Scientist: The target is a histidine phosphatase family protein from Bacillota: MNIYLTRHSQTEWNLVRRIQGFLDSPLTEKGIEDAKKLRDRLKDVDIDVAYTSTQGRAVKTAEIVMEGKRGKLIESEELRELGVGTWQGMYYEDIIKNHPEQFELYTTKPHVYKPDNGGETYPEFEKRVRGFIDYIKKQPYENILIVTHGLTYMMLLNLFEEKPLKNLTDRKVPLGTALAKIKYEDGKFEILYEGDDKHLF

The starting nanobody, numbered sequentially along its chain, is: QVQLQESGGGLVQAGGSLRLSCAASGSDFIPFRNGWYRQAPGKLRELVAAIKASGKTEYADSVKGRFTISRDNAKNTVYLQMNSLKAEDTAVYYCNAIYFYNHRLTDYWGQGTQVTVSS

Predicted starting complex, target first:
Amino acid sequence: MNIYLTRHSQTEWNLVRRIQGFLDSPLTEKGIEDAKKLRDRLKDVDIDVAYTSTQGRAVKTAEIVMEGKRGKLIESEELRELGVGTWQGMYYEDIIKNHPEQFELYTTKPHVYKPDNGGETYPEFEKRVRGFIDYIKKQPYENILIVTHGLTYMMLLNLFEEKPLKNLTDRKVPLGTALAKIKYEDGKFEILYEGDDKHLF
Amino acid sequence: QVQLQESGGGLVQAGGSLRLSCAASGSDFIPFRNGWYRQAPGKLRELVAAIKASGKTEYADSVKGRFTISRDNAKNTVYLQMNSLKAEDTAVYYCNAIYFYNHRLTDYWGQGTQVTVSS
């Protein structure tokens, strides 16, 4: 099984530095253009299925990438970004100003972070993403696309490497549409490349 | 990459004033914490002043009431206003910044600027 993993393209809230979590905002014009560039890069890959989060920015990115392909598109709640509760829709500057201690833990110490915003813990997030991995391992598909979010992309790769939660933030959030390719064979995941953004330049 | 550029150091008479500046390159970074540290010859580097994103400030006891840290977010610049300078304030002053970008908090240091207070 070949796994093509990407983050949704640029949204309006990315531009103005608003945290989205379970909320959503539209793709920008650049976001649409970048999704088309990924579509063109993957034009010769026969994608059997695209899995997305249920959030519109991921769904729209996947719809663009899958244009002209016969593969089906399946939404999964397990692929949603980390829920951040009452922070959702806030500007990052205001979160940092008003919740500096929580924001530092949220950013740097996923294994310690205990949200007071009604959002998810990182262990809860890890559990649902692992549930998604266990599901796809049982599927008969040869080539799959996964369109998800910054932290979910990092969590998938961390889990494919069998690394503990504390290592999640050793990896950087990728550019929107940056591509990772993972091979699943004989019960093992192998990351062939990650964060590949050559189609954007 | 963020680069911090200090300026405003130099020679000043005791009782005088200096204003240090620390300009950061880049418009995408959100300040988390900024600070000034100093190191006199033969001594350990010590915190002089810090400012959090909330605007809350912290000062070393030796500089309280004489030094003021401030931040201009539009210019990505942090200032240290140093008044009533004393010979014991002679040191290399280093700016420090912790910025948020793309789910990462990163610590940055300037190269330092010399402040010399003559009696």
């Amino acid at each position: 099984m070949n796994i093509y993993l990407t983050r949704h393209s640029q949204t309006e809230w990315n531009l103005v530095r608003r945290i989205q979590g379970f909320l959503d905002s539209p793709l920008t014009e650049k976001g649409i253009e970048d999704a088309k560039k990924l579509r063109d890069r993957l034009k010769d890959v026969d994608i059997d299925v695209a899995y997305t989060s249920t959030q519109g920015r991921a769904v729209k990115t996947a719809e663009i990438v899958m244009e002209g392909k016969r593969g089906k598109l399946i939404e999964s709640e397990e692929l949603r970004e980390l829920g951040v509760g009452t922070w959702q829709g806030m500007y990052y500057e205001d979160i940092i100003k008003n919740h500096p201690e929580q924001f530092e833990l949220y950013t740097t110490k996923p294994h310690v972070y205990k949200p007071d915003n009604g959002g998810e813990t990182y262990p809860e997030f890890e559990k649902r993403v692992r549930g998604f991995i266990d599901y796809i391992k049982k599927q008969p598909y040869e080539n799959i696309l996964i369109v998800t979010h910054g932290l979910t992309y990092m969590m998938l790769l961390n889990l494919f490497e069998e690394k503990p939660l504390k290592n999640l933030t050793d990896r950087k959030v990728p550019l929107g549409t940056a591509l990772a390719k993972i091979k699943y064979e004989d019960g093992k995941f192998e990351i062939l490349y990650e964060g590949d953004d050559k189609h954007l330049f | 990459q963020v680069q911090l550029q200090e300026s405003g150091g130099g020679l000043v008479q005791a009782g005088g004033s200096l204003r240090l500046s620390c300009a950061a390159s880049g418009s995408d970074f959100i300040p988390f914490r900024n600070g000034w540290y100093r190191q006199a010859p033969g001594k350990l580097r010590e915190l002089v002043a810090a400012i959090k994103a909330s605007g809350k400030t912290e000062y070393a006891d030796s500089v309280k009431g004489r030094f003021t840290i401030s931040r201009d977010n539009a210019k990505n610049t942090v200032y240290l206003q140093m008044n009533s300078l004393k010979a014991e304030d002679t040191a290399v002053y280093y700016c420090n910044a912790i910025y948020f970008y793309n789910h990462r908090l990163t610590d940055y240091w300037g190269q330092g600027t010399q402040v010399t207070v003559s009696s």

All structures and effects on binding here are computed predictions, not measurements.

Would the p.Phe32Val/p.Ser54Gly/p.Asn102Met variant be preferred over the starting sequence for engaging the target?

Colleague: No, the starting sequence is predicted to bind far better. Its Phe32 rests against target Ile96, Pro100 and Glu104, Ser54 grazes target Lys97, and Asn102 hydrogen-bonds to the backbone of target Val173. The variant has no reliable placement, perhaps because valine covers less surface and methionine cannot donate that bond.

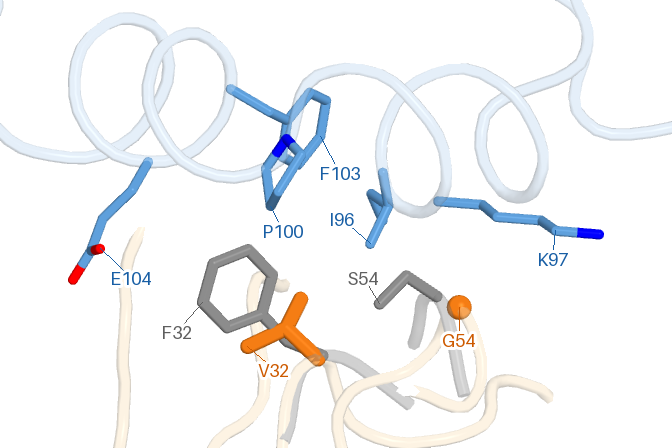
The p.Phe32Val/p.Ser54Gly mutations are overlaid on the earlier pose, with old side chains gray, new ones orange, and target residues, including Ile96, Lys97 and Pro100, blue. Only one of the repeated predictions is pictured each time, with dashes for its possible hydrogen bonds; the discussion ignores those that don't recur across predictions.

Scientist: Is p.Ile30Lys/p.Asn102Tyr/p.His103Phe a stronger binder than the parent sequence?

Colleague: No, it is predicted to be far weaker, with no dependable pose. In the parent sequence, Ile30 lies against target Arg17, Tyr92, Glu93 and Ile96, while His103 hydrogen-bonds to the backbone of target Tyr106. Adding charge to that packing or replacing the hydrogen-bonding side chains could be responsible.

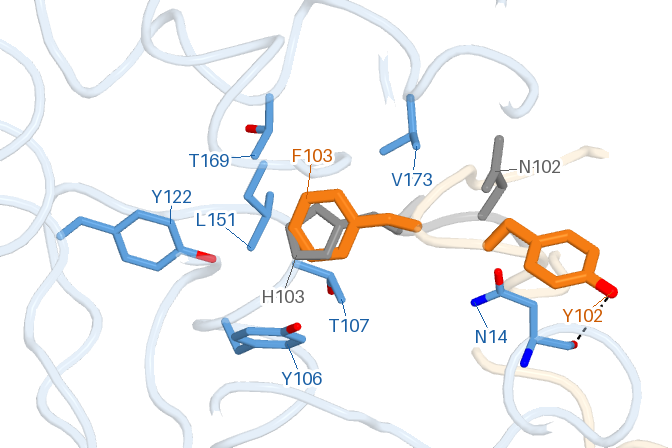
The p.Asn102Tyr/p.His103Phe mutations appear with target Tyr106, Thr107 and Val173.

Scientist: Is p.Asp28Glu/p.Phe29Tyr/p.His103Phe likely to hurt the interaction?

Colleague: Yes, the predicted loss is large, and no clear pose emerges. Binder Asp28 and Phe29 only brush target Arg17, so suspicion falls on losing the histidine's hydrogen bond, though that mutation isn't isolated.

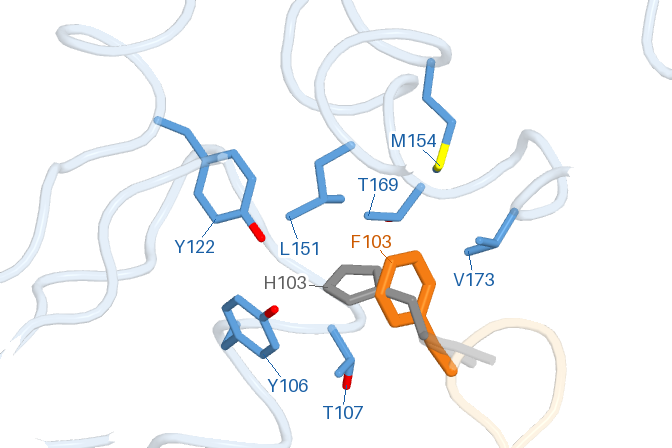
The p.His103Phe mutation appears with target Tyr106, Thr107 and Leu151.

Scientist: Would p.His103Leu alone be preferred over the parent sequence?

Colleague: No, the parent sequence is expected to bind far better. Besides its hydrogen bond, binder His103 nestles against target Tyr106, Thr107 and Leu151. Leucine has no polar group to keep the bond, which may be why this variant cannot be placed reliably.

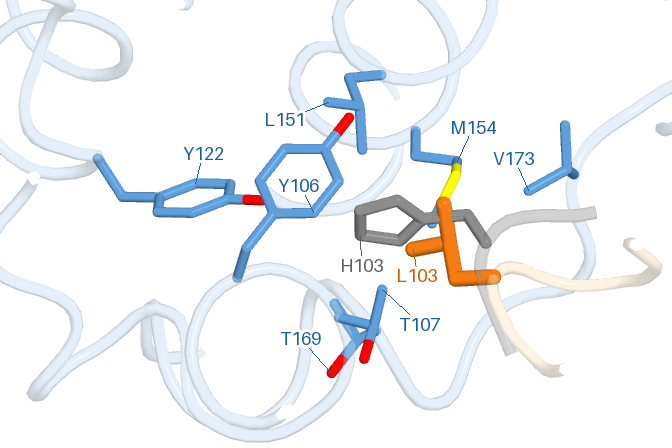
Target Tyr106, Thr107 and Leu151 are drawn around p.His103Leu.

Scientist: Is p.Phe100Leu a stronger binder?

Colleague: No, it is modelled as far weaker, with an uncertain pose. Binder Phe100, in CDR3, sits among target Tyr92, Ile96, Phe103 and Thr107. Leucine is also hydrophobic, but probably cannot fill this partly aromatic patch as a broad ring does.

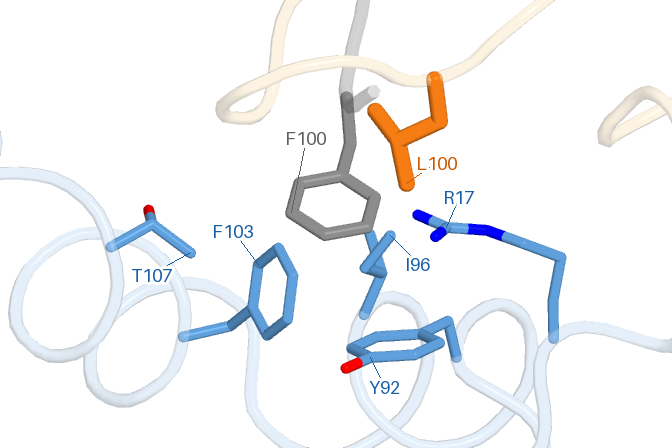
Target Tyr92, Ile96 and Phe103 are drawn around p.Phe100Leu.

Scientist: Is p.Asp28Glu/p.Phe100Leu/p.His103Phe likely to hurt?

Colleague: Yes, binding is predicted to suffer badly, and no trustworthy pose results. Binder Asp28 is peripheral, but the variant repeats the damaging loss of the Phe100 ring and also removes the histidine that bonds to target Tyr106.

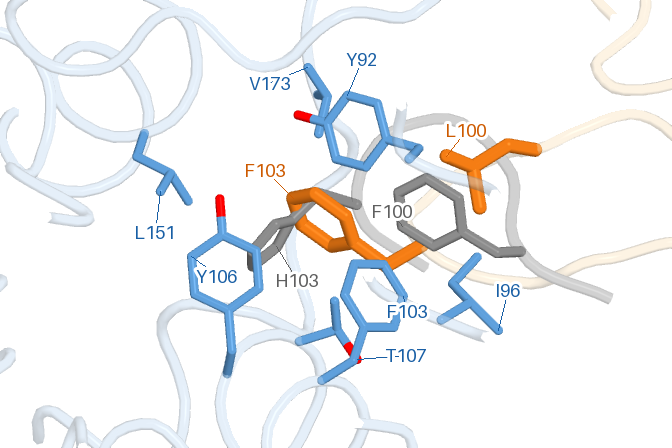
The p.Phe100Leu/p.His103Phe mutations appear with target Tyr92, Phe103 and Tyr106.

Scientist: Would p.Pro31Val/p.Phe32Tyr/p.His103Leu be preferred for engaging the target?

Colleague: Yes, it is predicted to bind better, and it becomes the parent sequence. Binder Val31, like the proline, only skims target Ile96. Binder Tyr32 keeps target Ile96 and Pro100, trades Glu104 for Phe103, and adds a hydrogen bond to the Pro100 backbone. Binder Leu103 gives up the bond to target Tyr106 and settles against nonpolar Gly150, Leu151 and Val173. Elsewhere, binder Asn102 gains a hydrogen bond to target Arg7, while binder Arg104 and Leu105 gain packing against target Val173 and Phe103, respectively.

Since p.His103Leu alone is very harmful, its effect seems to depend on the accompanying CDR1 mutations. No single mutation can take the credit.

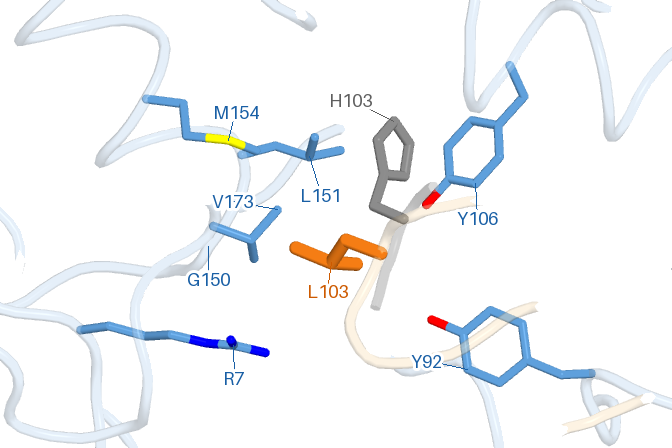
The p.His103Leu mutation appears with target Gly150, Leu151 and Val173.

Scientist: Is p.Tyr32Arg stronger than this new parent sequence?

Colleague: No, it is predicted to be far weaker, without a settled pose. The binder's tyrosine ring lies on target Ile96, Pro100 and Phe103, a hydrophobic surface that presumably suits a flexible, charged arginine poorly.

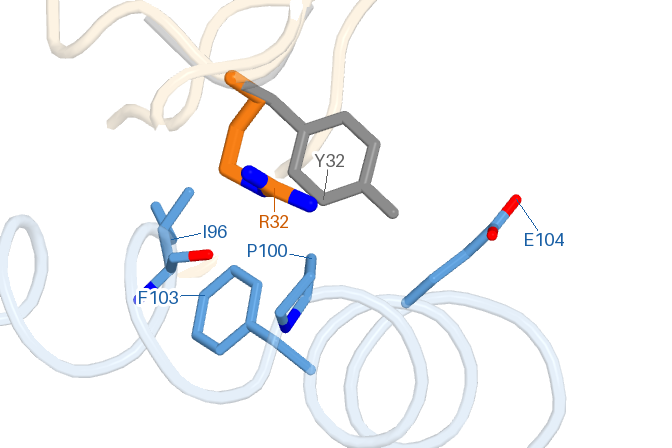
The p.Tyr32Arg mutation is overlaid on the earlier pose beside target Ile96, Pro100 and Phe103.

Scientist: Would you expect p.Leu105Arg to hurt the interaction?

Colleague: Yes, the computed loss is large. Binder Leu105 tucks against Phe103, Glu104, Thr107 and Thr108 on a target helix. Arginine could in principle pair with the glutamate, but no reliable pose emerges, suggesting that compact hydrophobic packing matters more.

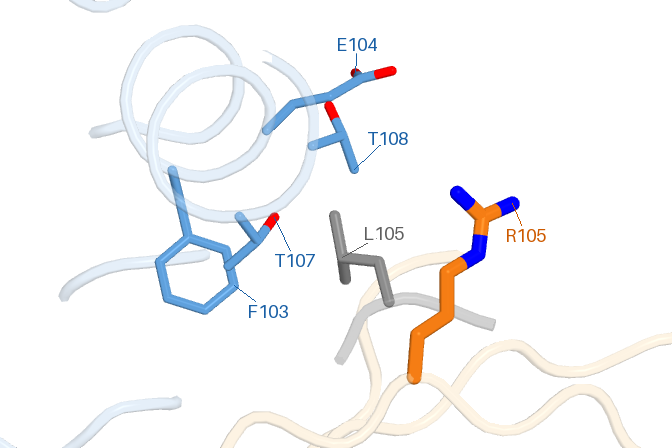
Target Phe103, Glu104, Thr107 and Thr108 are drawn around p.Leu105Arg.

Scientist: Would p.Leu103Tyr be preferred over the parent sequence?

Colleague: No, neither is predicted to bind better, so leucine stays. Tyrosine keeps target Val173 and exchanges Gly150 and Leu151 for Tyr92. Meanwhile, binder Phe100 loses target Thr107, and binder Asn102 loses target Arg7 and Val173. The new aromatic contact may offset those losses.

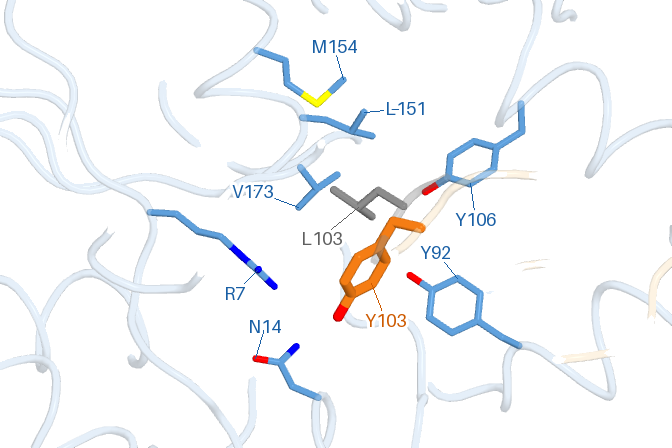
The p.Leu103Tyr mutation appears with target Arg7, Tyr92 and Val173.

Scientist: Is p.Lys52Trp a stronger binder?

Colleague: Yes, it is predicted to be stronger, and the mutation is carried forward. Binder Lys52, in CDR2, forms a salt bridge with target Glu101, whereas tryptophan leans on target Pro100. Aromatic rings pack well against proline, and that may be worth more than a charge pair competing with water.

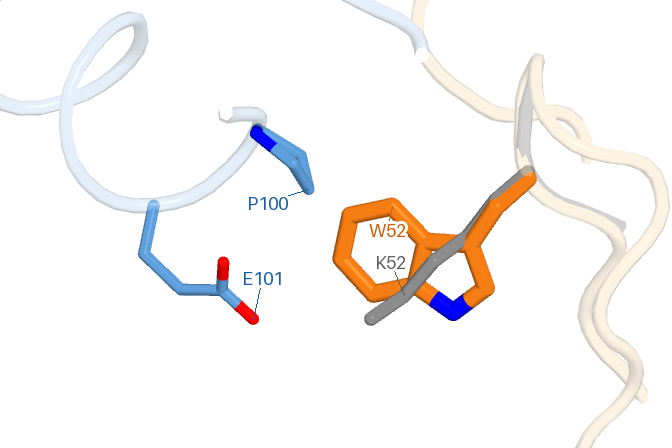
Target Pro100 and Glu101 are drawn beside p.Lys52Trp.

Scientist: Is p.Ile30Val likely to hurt?

Colleague: No, predicted binding stays about the same, and the parent sequence keeps isoleucine. Valine still reaches target Arg17, Tyr92, Glu93 and Ile96, so a slightly smaller branched side chain appears sufficient.

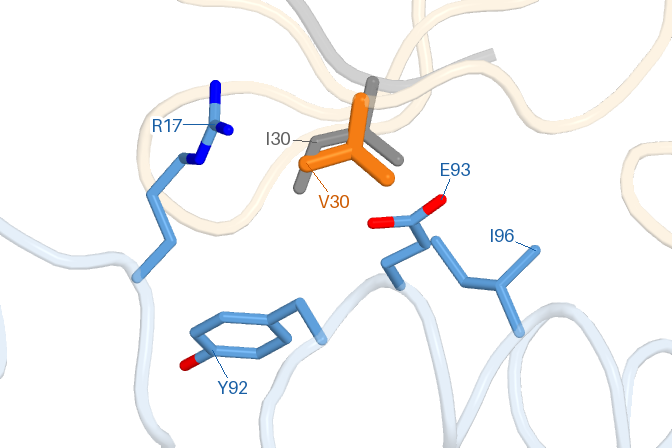
The p.Ile30Val mutation appears with target Arg17, Tyr92, Glu93 and Ile96.

Scientist: Would p.Phe100Gln be preferred for engaging the target?

Colleague: No, the parent sequence is expected to bind far better, and the variant's placement is unresolved. Polar glutamine, like nonpolar leucine earlier, fails to replace the ring against target Tyr92, Ile96 and Phe103, pointing to a need for aromatic shape and size.

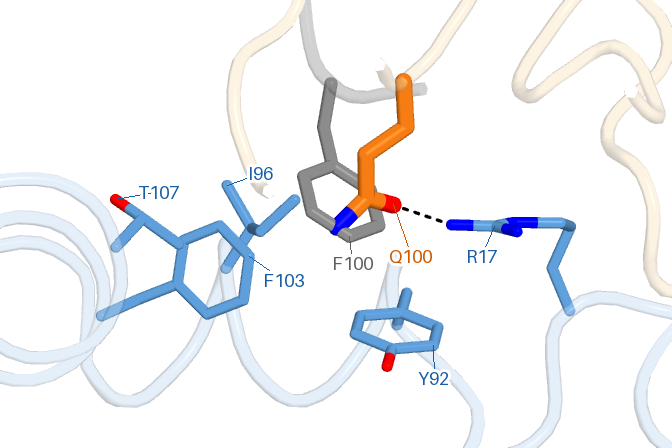
Target Tyr92, Ile96 and Phe103 are drawn around p.Phe100Gln.

Scientist: Is p.Ile30Val/p.Tyr32Ala/p.Leu105Ile stronger than the parent sequence?

Colleague: No, it is modelled as far weaker and lacks a credible pose. Because p.Ile30Val alone is tolerated, the other mutations are likelier causes. Alanine removes the ring and its bond to target Pro100, while isoleucine's different branching may fit the target helix poorly.

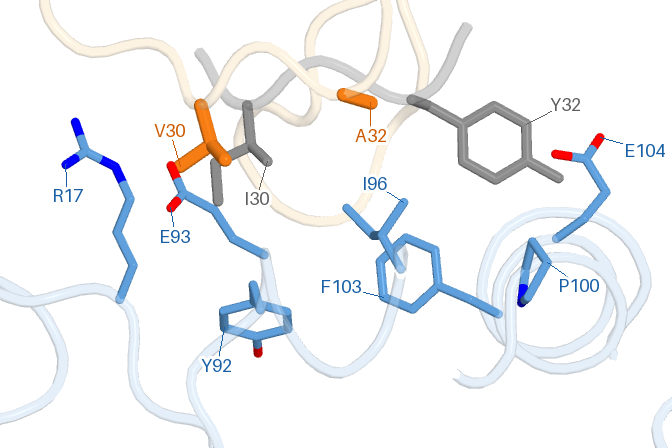
The p.Ile30Val/p.Tyr32Ala mutations appear with target Tyr92, Ile96 and Pro100.

Scientist: Is p.Tyr32Met/p.Ser54Gly/p.Leu105Gly likely to hurt the interaction?

Colleague: Yes, a large loss is predicted. Binder Met32 touches target Ile96, Phe103 and Glu104 but loses the packing and hydrogen bond at Pro100. Binder Gly105 scarcely reaches target Thr107 and Thr108, and position 54 still only grazes target Lys97. Binder Phe29 also loses its backbone bond to target Arg17, and binder Ile30 loses target Tyr92.

Binder Arg33 and Lys56 gain salt bridges to target Glu104 and Glu101, respectively, and binder Trp52 also meets that Glu101, but these gains apparently cannot make up the difference.

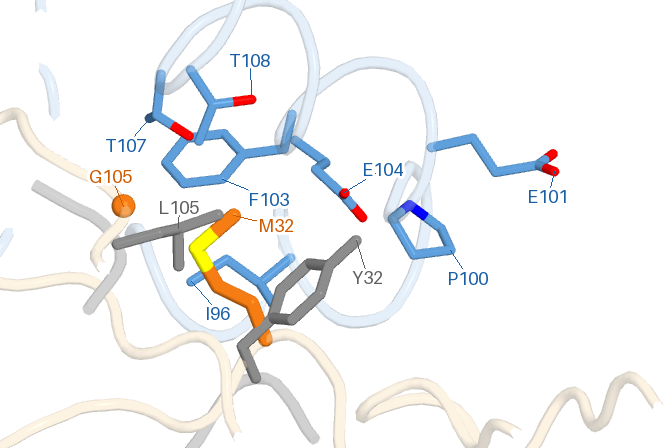
The p.Tyr32Met/p.Leu105Gly mutations appear with target Pro100, Phe103, Glu104 and Thr107.

Scientist: Would p.Ile30Thr/p.Leu103Trp/p.Arg104Ile be preferred?

Colleague: No, the parent sequence is predicted to bind far better. Binder Thr30 keeps target Glu93 and Ile96 but loses Arg17 and Tyr92. Binder Ile104 rests on target Lys172, giving up arginine's hydrogen bonds to the backbone of target Thr169 and Arg171. Binder Trp103 packs broadly and hydrogen-bonds to target Tyr106, yet binder Phe100 and Asn102 lose target Thr107 and Arg7, respectively. The scattered losses plausibly outweigh the tryptophan's gains.

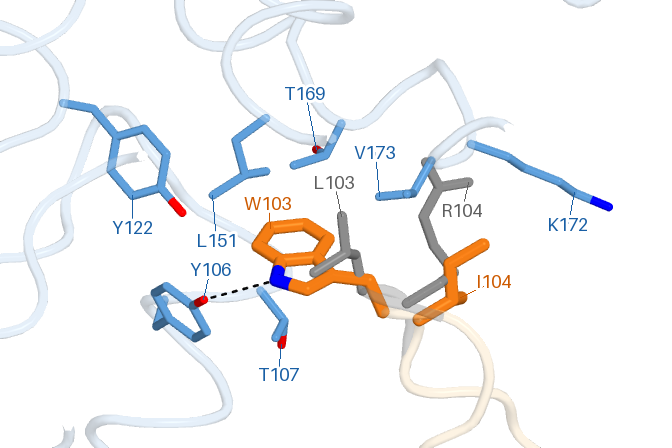
The p.Leu103Trp/p.Arg104Ile mutations appear with target Tyr106, Thr169 and Lys172.

Scientist: Is p.Arg104Lys a stronger binder?

Colleague: No, it is predicted to be weaker. Lysine keeps the charge but merely brushes target Thr169, Asp170 and Arg171, losing the backbone bonds and the packing on Val173. Arginine's flat guanidinium group can bridge backbone carbonyls, which likely matters beyond charge alone.

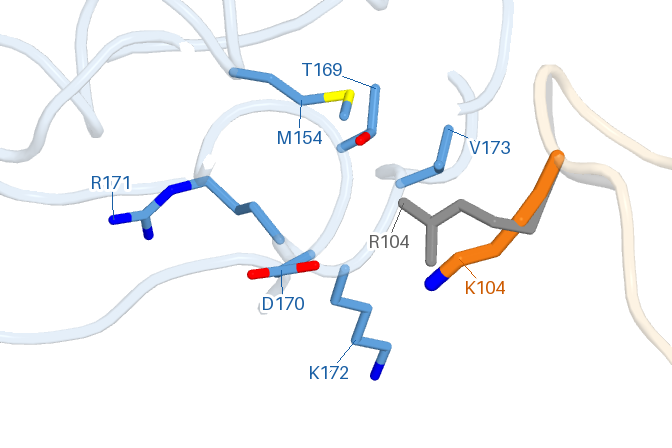
Target Thr169, Asp170, Arg171 and Val173 are drawn around p.Arg104Lys.

Scientist: Is p.Ile30Lys/p.Ser54Asp/p.Phe100Met likely to hurt?

Colleague: Yes, predicted binding falls sharply, leaving no convincing pose. Binder Ile30 and Phe100 both cover target Tyr92 and Ile96, so a charge and a missing ring may disrupt the same patch. The effect of aspartate near target Lys97 cannot be separated out.

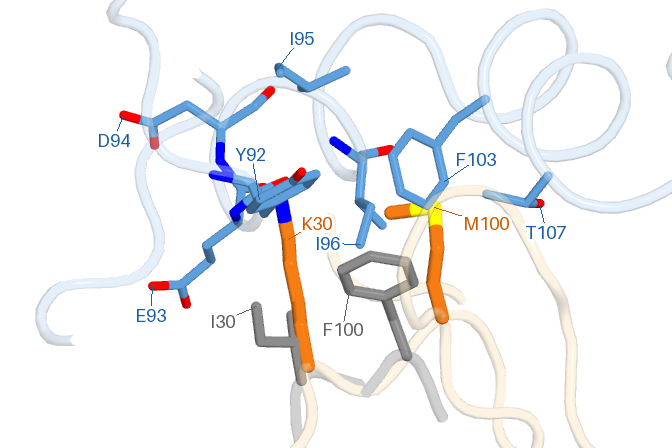
The p.Ile30Lys/p.Phe100Met mutations are overlaid on the earlier pose beside target Tyr92, Ile96 and Phe103.

Scientist: Which design is best overall?

Colleague: The p.Pro31Val/p.Phe32Tyr/p.Lys52Trp/p.His103Leu variant has a confidently modelled interface and is predicted to bind far better than the start. Its sequence is: QVQLQESGGGLVQAGGSLRLSCAASGSDFIVYRNGWYRQAPGKLRELVAAIWASGKTEYADSVKGRFTISRDNAKNTVYLQMNSLKAEDTAVYYCNAIYFYNLRLTDYWGQGTQVTVSS

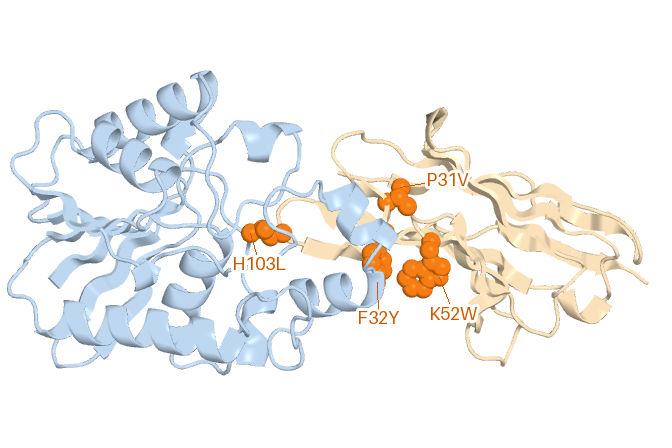
The whole final complex shows the target in pale blue and the binder in pale orange, with side chains that differ from the start as orange spheres.

Scientist: What does this target want from a binder?

Colleague: The predictions favor hydrophobic and aromatic cover for the target's helical surface from Tyr92 to Thr108. On the binder, that means isoleucine or valine at 30, tyrosine at 32, tryptophan at 52, phenylalanine at 100 and leucine at 105. Position 103 accepts leucine or tyrosine alongside Val31 and Tyr32, although leucine fares badly with the original CDR1.

Hydrogen bonds complete the modelled interface: binder Arg104 to the backbone of target Thr169 and Arg171, binder Asn102 to target Arg7, and the binder's Phe29 backbone to target Arg17. Of these binder residues, only Arg104 is mutated alone, and even lysine falls short.

The predictions argue against removing the binder's rings at 32 or 100, putting arginine at 32 or 105, or trading close packing for salt bridges.